# A minibinder at the surface of a TfoX-like protein

The target is a TfoX-like sequence from Hyphomicrobiaceae: MSSANDDLLQILKDALEREGFVRGGRMFGGVGVYFDGTFFAIITGGTIYLKTSEGMRARFEAERSQPFSYQTKSGRTQLTSYWRLPERLLDDVDELRDWARASIDAAREFAASKQRKPTTAKPKAARKTKSAARSSR

The starting binder has 88 residues: SPPLVTLRSLERIFAAMYAVFFAVAAAAEDGEPVPEELIEAGVRALRAAGRRVEDARAQGKLDLYREFSRAHREFAEEYEELVRRIRQ

A model of the two together, with the target as the first chain:
């Protein structure tokens, strides 16, 4: 885990310290970030990416942000549910907190929609991907 | 014949592999179905990194081979475990 990723994790911890418990978990070459057990952000390559709902996408686009992307043999591919935190927010803790709260709410809504209170075991979901943010390419 | 293996070339292909592995892990952590093509992209990235490590051995770059073959094995085991969890 690089020291830049650790610094960014600490920035998120500080921004949310009065809201709940933030922890990082090792995730290959980066950090998965949890708030009170809810996975809401990833940190890789010295960059924070926030879980983003469809309703939040316009604010990231207004900041000229883009989804997390990675290189494969077939070209550049995106993980459209995670968008780059605008760098300006690293200097504005109050606004950073507001964006992080929105991301946590989005993550909680996703978790609730997938984990209805079952009384029995559930079948596995079908394998597929959301690809909503392709406009950046 | 394979291109000259350098420390930088190994670091570059491992970074690409890590990025794909990370995308698979993040998608799985979301509880979303992970598309089979993304999982396969990770397998291909793992194989490409493995071939570059073997090229290092073939070119006599034994310090690079030793270091990166250990790293490759460790990440392969971690990725295969992740894939097993996704597919169960």
């Amino acid at each position: 885990m690089s020291s830049a990723n650790d610094d960014l994790l600490q920035i998120l911890k500080d921004a949310l310290e009065r809201e709940g418990f933030v922890r990082g978990g090792r995730m290959f070459g980066g950090v998965g970030v949890y708030f009170d057990g809810t996975f809401f952000a990833i940190i890789t390559g010295g960059t924070i990416y926030l879980k983003t709902s469809e309703g939040m996408r316009a604010r990231f686009e207004a900041e000229r942000s883009q989804p997390f992307s990675y290189q494969t043999k077939s070209g550049r591919t995106q993980l459209t549910s995670y968008w780059r935190l605008p760098e300006r927010l690293l200097d504005d803790v109050d606004e950073l907190r507001d964006w992080a709260r929105a991301s946590i709410d989005a993550a909680r809504e996703f978790a609730a929609s997938k984990q209805r209170k079952p009384t029995t075991a559930k079948p596995k979901a079908a394998r597929k991907t959301k690809s909503a943010a392709r406009s950046s390419r | 014949s394979p291109p000259l293996v350098t420390l930088r070339s190994l670091e570059r292909i491992f970074a690409a592999m890590y990025a794909v592995f990370f995308a698979v892990a993040a998608a799985a952590e979301d509880g979303e179905p992970v598309p089979e093509e993304l999982i396969e992209a990770g397998v291909r990235a793992l194989r490409a990194a493995g071939r570059r490590v073997e090229d290092a051995r073939a070119q006599g770059k034994l310090d690079l081979y030793r270091e990166f073959s250990r790293a490759h094995r460790e990440f392969a085991e971690e990725y295969e475990e992740l894939v097993r969890r996704i597919r169960q």

The binder's first helix lies across the target's Met27, Phe39, Ile42, Phe68 and Tyr70, reaching Lys51 and Tyr82. Helix 2 also touches the target's Tyr70, while helices 1 and 3 both meet Phe28, on a target loop. Nothing here has been measured: every structure and every effect on binding is a model's prediction. Each round edits the running best, and only improvements carry forward.

## Helix 1 and the following loop

The binder's Phe22 rests against the target's Met27, Gly30, Ile42, Thr44 and Phe68. Is aspartate in place of Phe22 bad news for binding? Yes, the prediction is far worse. The model cannot place this variant reliably, probably because a short, charged side chain is costly to bury in a largely nonpolar patch.

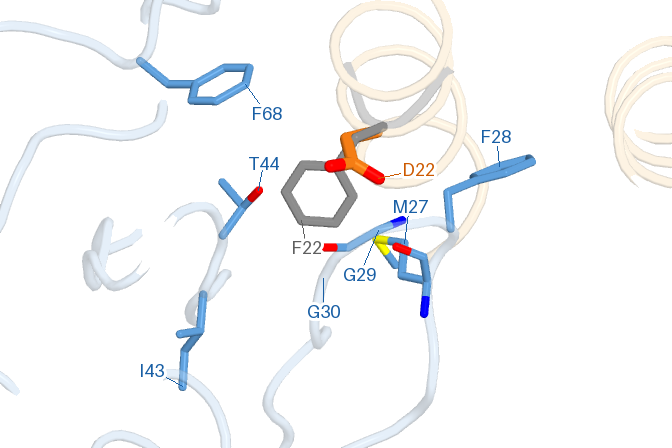
Aspartate (orange) in place of Phe22 (gray), laid onto the earlier pose, with target residues including Met27, Thr44 and Phe68 in blue. The close-ups each come from a single predicted structure, whose polar contacts are dashed; a bond that most other predictions lack is treated as absent in the text.

Next door, Phe21 touches the target's Phe28. What does tyrosine in place of Phe21 do? It leaves predicted binding about the same. The pose shifts and Tyr21 meets the target's Met27 instead, apparently an even trade.

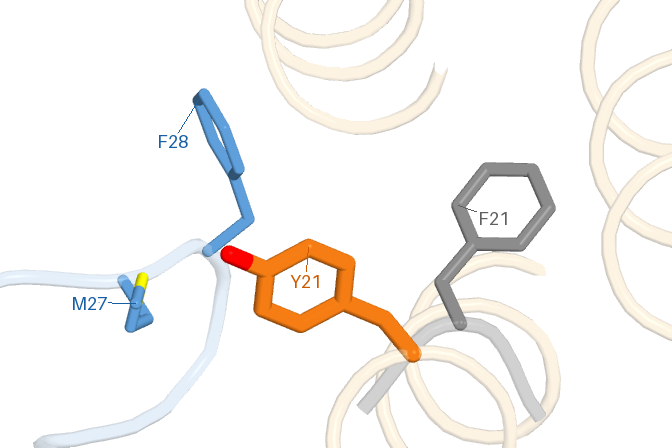
Tyrosine in place of Phe21, beside the target's Met27 and Phe28.

In the binder's loop, Glu32 lies against the target's Lys114. Does asparagine in place of Glu32 leave binding unchanged? Yes, essentially, in the prediction. Asn32 only grazes the lysine, which suggests that this contact contributes little here.

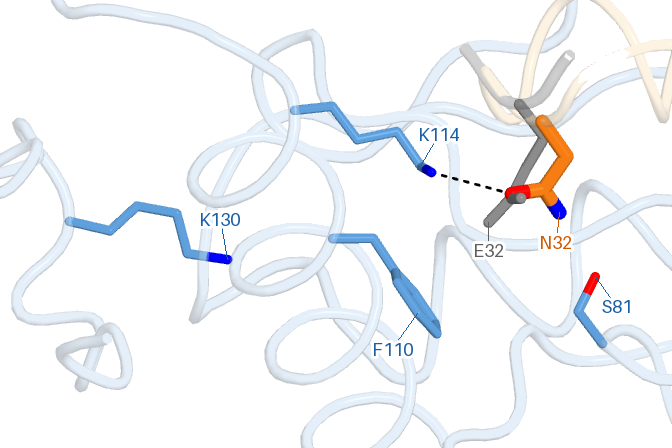
Asparagine in place of Glu32, with the target's Ser81, Phe110 and Lys114.

Val34, in the same loop, has no steady partner on the target. Would glutamine in place of Val34 make the binder better? Probably not; it looks unchanged. Glutamine finds no lasting contact either, and the starting design remains the running best.

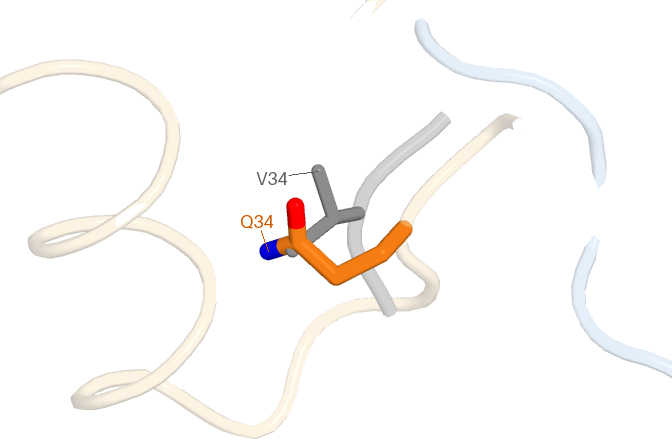
Glutamine in place of Val34, with no target residue near enough to show.

## The end of helix 1

The binder's Glu29 hydrogen-bonds to the target's Tyr34 and leans on both that ring and Phe39. Is isoleucine in place of Glu29 bad news? No, it is good news for predicted binding, and the edit is kept. Ile29 gives up Tyr34 but stays against Phe39, whose ring plausibly prefers a hydrocarbon neighbor to a charge. Other contacts rearrange too, with the binder's Ala26 reaching the target's Tyr82.

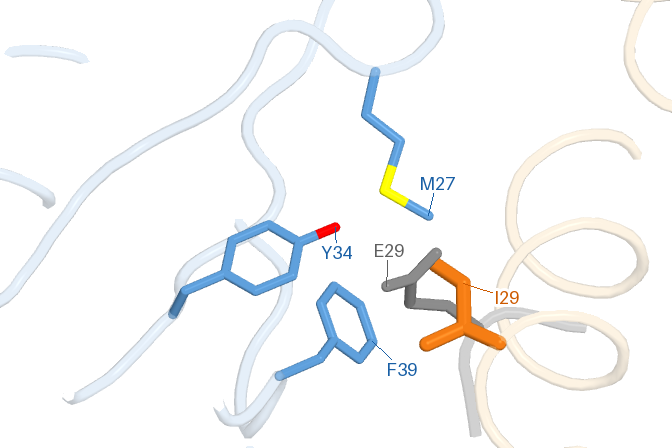
Isoleucine in place of Glu29, near the target's Met27, Tyr34 and Phe39.

The binder's Asp30 forms a salt bridge with the target's Lys51, hydrogen-bonds to Tyr82 and touches Phe110. What does phenylalanine in place of Asp30 do? It severely impairs predicted binding. No dependable pose emerges, likely because the bulky ring can neither balance the lysine's charge nor replace the hydrogen bond.

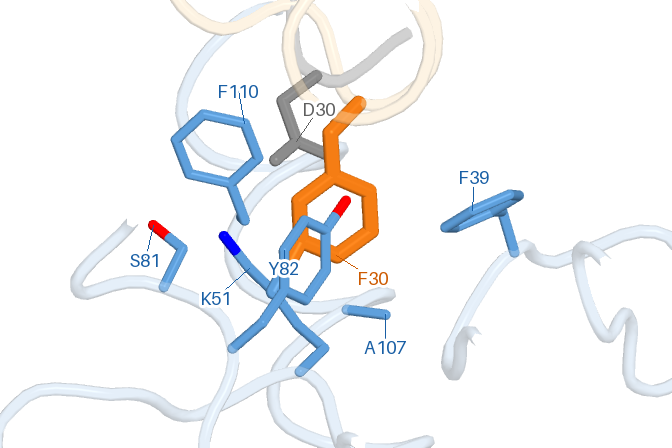
Phenylalanine in place of Asp30, among target residues including Lys51, Tyr82 and Phe110.

The binder's Ala26 touches just the target's Tyr82. Does leucine in place of Ala26 leave binding unchanged? No, computed binding goes up, and leucine joins the running best. It keeps Tyr82 and reaches the target's Met27, Phe39, Ile42 and Leu79, apparently filling a hydrophobic hollow that alanine leaves open.

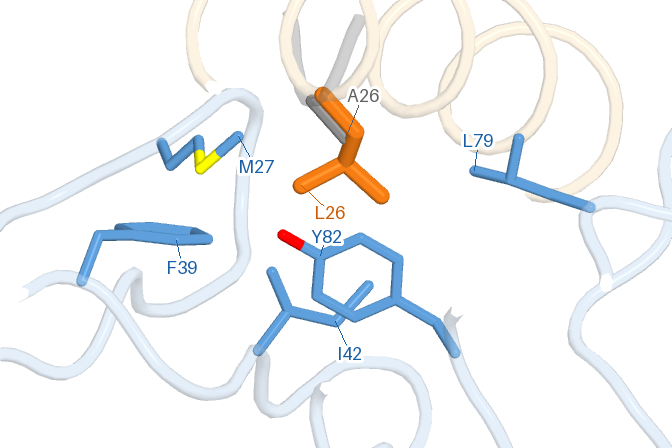
Leucine in place of Ala26, among the target's Met27, Phe39, Ile42, Leu79 and Tyr82.

Its neighbor Ala25 only brushes the target's Met27 and Phe28. Would tyrosine in place of Ala25 make the binder better? Probably not; it looks far worse. Tyr25 contacts the target's Met27 and Phe39 and hydrogen-bonds to Tyr34, but the binder's Glu78 loses its hydrogen bond to the target backbone, and its Val20 leaves the target's Tyr70. The ring may gain local contacts by disturbing the wider fit.

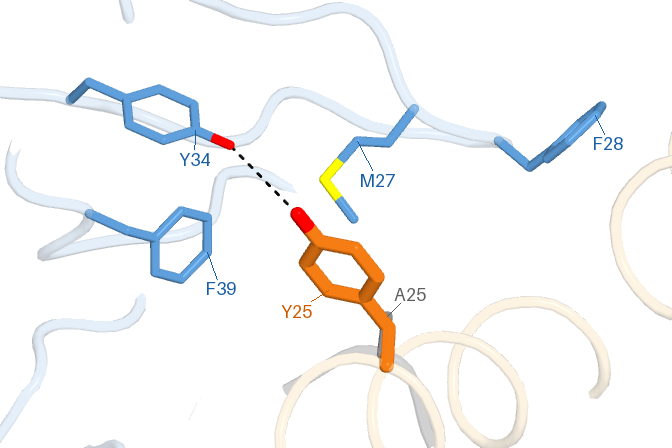
Tyrosine in place of Ala25, with the target's Met27, Phe28, Tyr34 and Phe39.

## Around the target's Phe28 loop

On helix 3, Glu78 lies against the target's Phe28 and hydrogen-bonds to its backbone. Is tyrosine in place of Glu78 bad news? Yes, binding is predicted to weaken. Tyr78 still touches Phe28, but the hydrogen bond is gone and the binder's Tyr79 loses contact with that residue. Aromatic packing seems a poor substitute for this polar link.

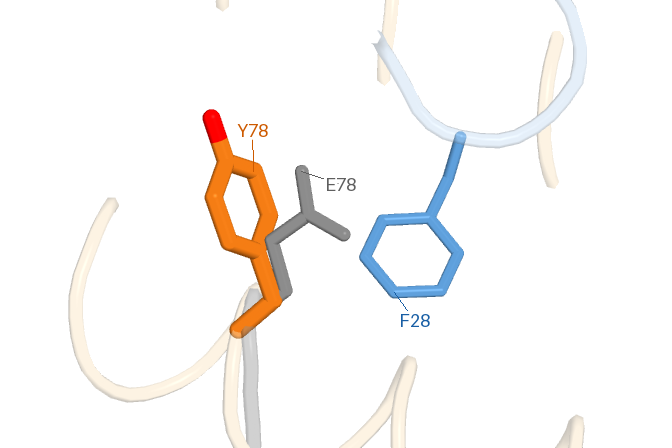
Tyrosine in place of Glu78 beside the target's Phe28, with the old binder laid onto the new pose.

Return to the binder's Ala25, skimming the target's Met27 and Phe28. Can you say what isoleucine in place of Ala25 does? It greatly impairs modelled binding. Ile25 settles against Met27, but Glu78 again loses its backbone hydrogen bond, and the binder's Glu32 loses a salt bridge to the target's Lys114. Since a ring and a branched chain both fare badly, bulk is the likely problem.

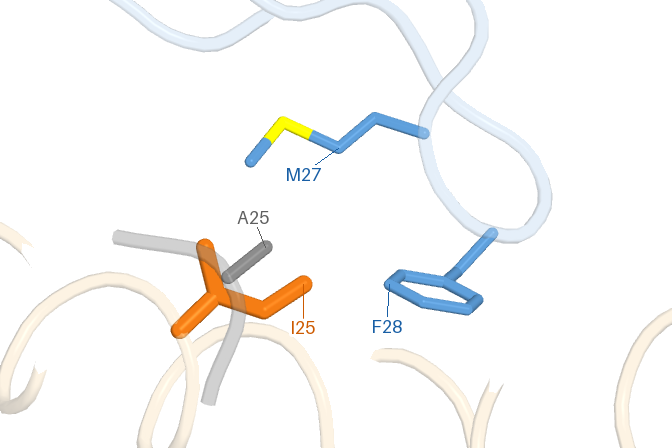
Isoleucine in place of Ala25, next to the target's Met27 and Phe28.

Phe75, on helix 3, sits against the target's Phe28 and Gly29. Does aspartate in place of Phe75 leave binding unchanged? No, predicted binding rises, and the edit carries forward. Asp75 hardly reaches the target, but the binder's Glu78 gains a salt bridge with the target's Arg26 and contact with Met27. The benefit may be indirect, with removal of the ring letting Glu78 sit more favorably.

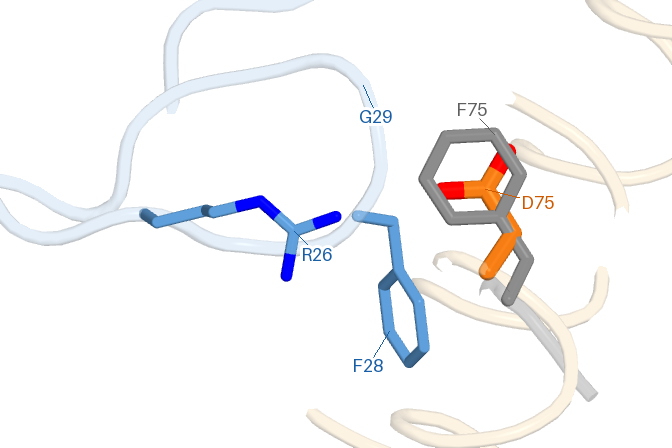
Aspartate in place of Phe75, near the target's Arg26, Phe28 and Gly29.

On the target, Phe28 and Gly29 touch the binder's Tyr18, Met27 and Phe28 brush its Ala25, and Arg26 forms a salt bridge with its Glu74. Would leucine in place of Tyr18, with tryptophan in place of both Ala25 and Glu74, make the binder better? Probably not; it looks worse. Leu18 keeps only Phe28, Trp25 meets the target's Met27, Phe39 and Ile42, and Trp74 has no steady partner. Arg26 loses its salt bridges to binder positions 74 and 78. That loss and crowding at position 25 are both plausible causes, but this round cannot separate the edits.

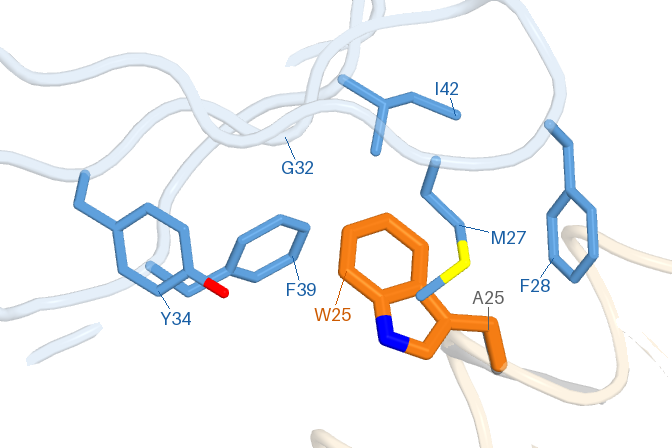
Tryptophan in place of Ala25, with target residues including Met27, Phe39 and Ile42.

The binder's Phe21 touches the target's Phe28, its Phe22 covers the target's Met27, Ile42, Thr44 and Phe68, and its Asp75 grazes the target's Arg26, Phe28 and Gly29. Is it bad news to put alanine in place of Phe21, isoleucine in place of Phe22 and alanine in place of Asp75? No, the prediction is good news, and all three enter the running best. Ala21 retains Phe28, Ile22 trades Met27 for Phe28, and Ala75 just skims Phe28. The binder's Leu26 gains the target's Met27 and loses Ile42. Smaller nonpolar side chains may seat the helices better, though no single edit can take the credit.

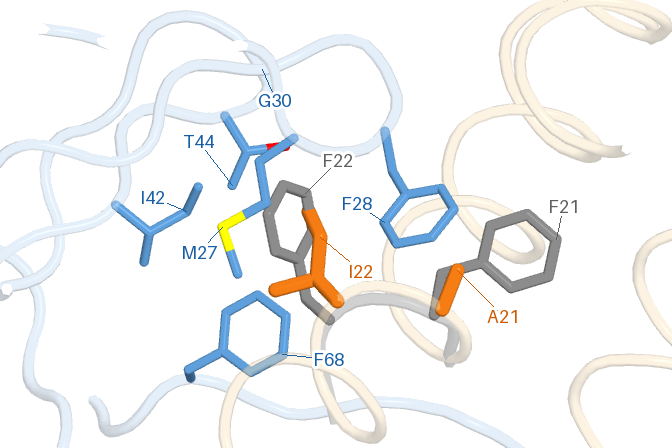
Isoleucine in place of Phe22 and alanine in place of Phe21, with target residues including Phe28, Ile42, Thr44 and Phe68.

## Along the target's Tyr70 strand

On helix 2, Ala41 touches the target's Thr72. What does serine in place of Ala41 do? It leaves expected binding about the same, so alanine stays. Ser41 makes only glancing contact with the threonine, suggesting that little depends on this spot.

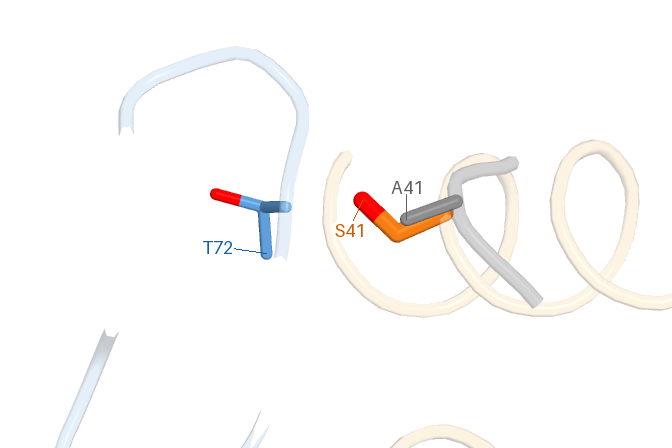
Serine in place of Ala41, beside the target's Thr72.

Back on helix 1, Ala19 rests on the target's Tyr70. Does asparagine in place of Ala19 leave binding unchanged? Yes, the prediction is about level, and the edit is not kept. Asn19 holds Tyr70, adds the target's Phe68 and hydrogen-bonds to the backbone of Ser69. The contacts do not explain why no gain follows.

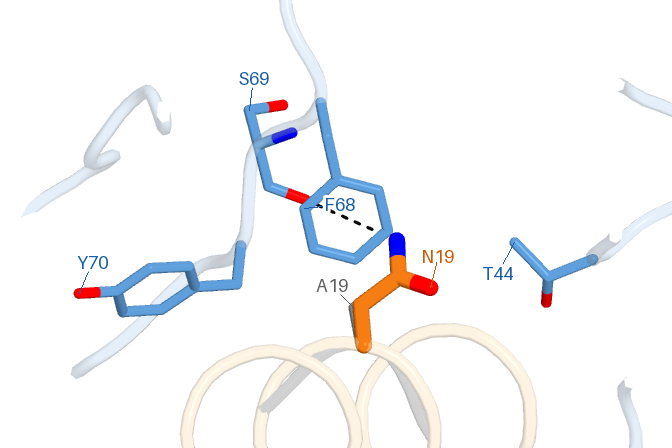
Asparagine in place of Ala19, with the target's Thr44, Phe68, Ser69 and Tyr70.

The binder's Val20 and Ala23 also lie on the target's Tyr70, while its Asp30 engages the target's Lys51, Tyr82 and Phe110. Would alanine in place of Val20, glycine in place of Ala23 and glutamate in place of Asp30 make the binder better? Probably not; it looks worse. Glu30 keeps the aspartate's partners, but binder positions 19, 20 and 23 all loosen from Tyr70. Lost packing and glycine's tendency to destabilize helices are likely causes, although a cost from the longer acid cannot be excluded.

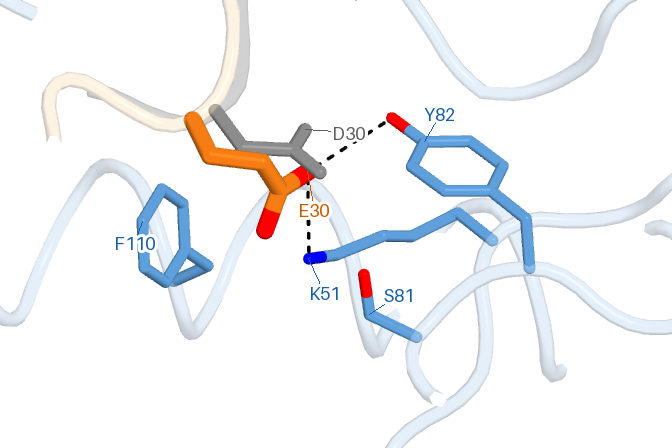
Glutamate in place of Asp30 near the target's Lys51, Ser81, Tyr82 and Phe110, with the old binder laid onto the new pose.

## The whole interface

The best design overall comes from round thirteen and carries Ala21, Ile22, Leu26, Ile29 and Ala75. It is predicted to bind far better than the start, with a confidently modelled interface.

Its sequence is: SPPLVTLRSLERIFAAMYAVAIAVALAAIDGEPVPEELIEAGVRALRAAGRRVEDARAQGKLDLYREFSRAHREAAEEYEELVRRIRQ

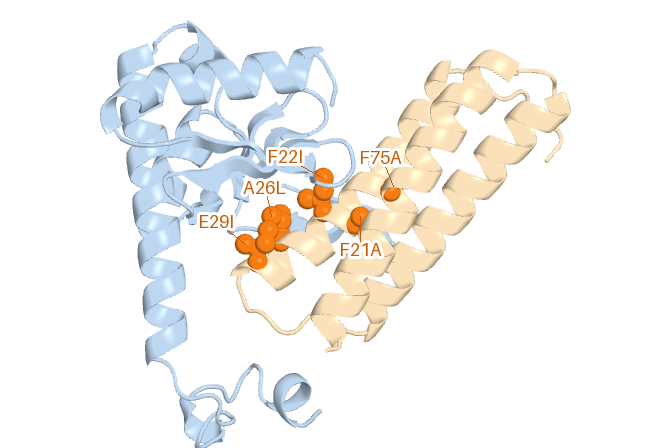
The final complex, with the target pale blue, the binder pale orange and side chains that differ from the start as orange spheres.

So what does this target want? The predictions favor a nonpolar face on helix 1, sized position by position. Medium hydrophobic side chains suit binder position 22, against the target's Ile42 and Phe68; position 26, among its Met27, Phe39, Leu79 and Tyr82; and position 29, on its Phe39. The binder's compact Ala19, Val20 and Ala23 cover the target's Tyr70, while its Tyr18, Ala21, Tyr79 and Leu82 surround the target's Phe28.

They also favor acids at binder position 30, paired with the target's Lys51 and Tyr82, and at position 78, paired with its Arg26 and the backbone of Phe28. Binder positions 25 and 75 do best when small.

In the binder, the predictions argue against aspartate at 22, bulk at 25, aromatic rings in place of the acids at 30 and 78, and probably any trimming of 20 and 23. Extra contacts appear worthwhile only when the rest of the interface can stay seated.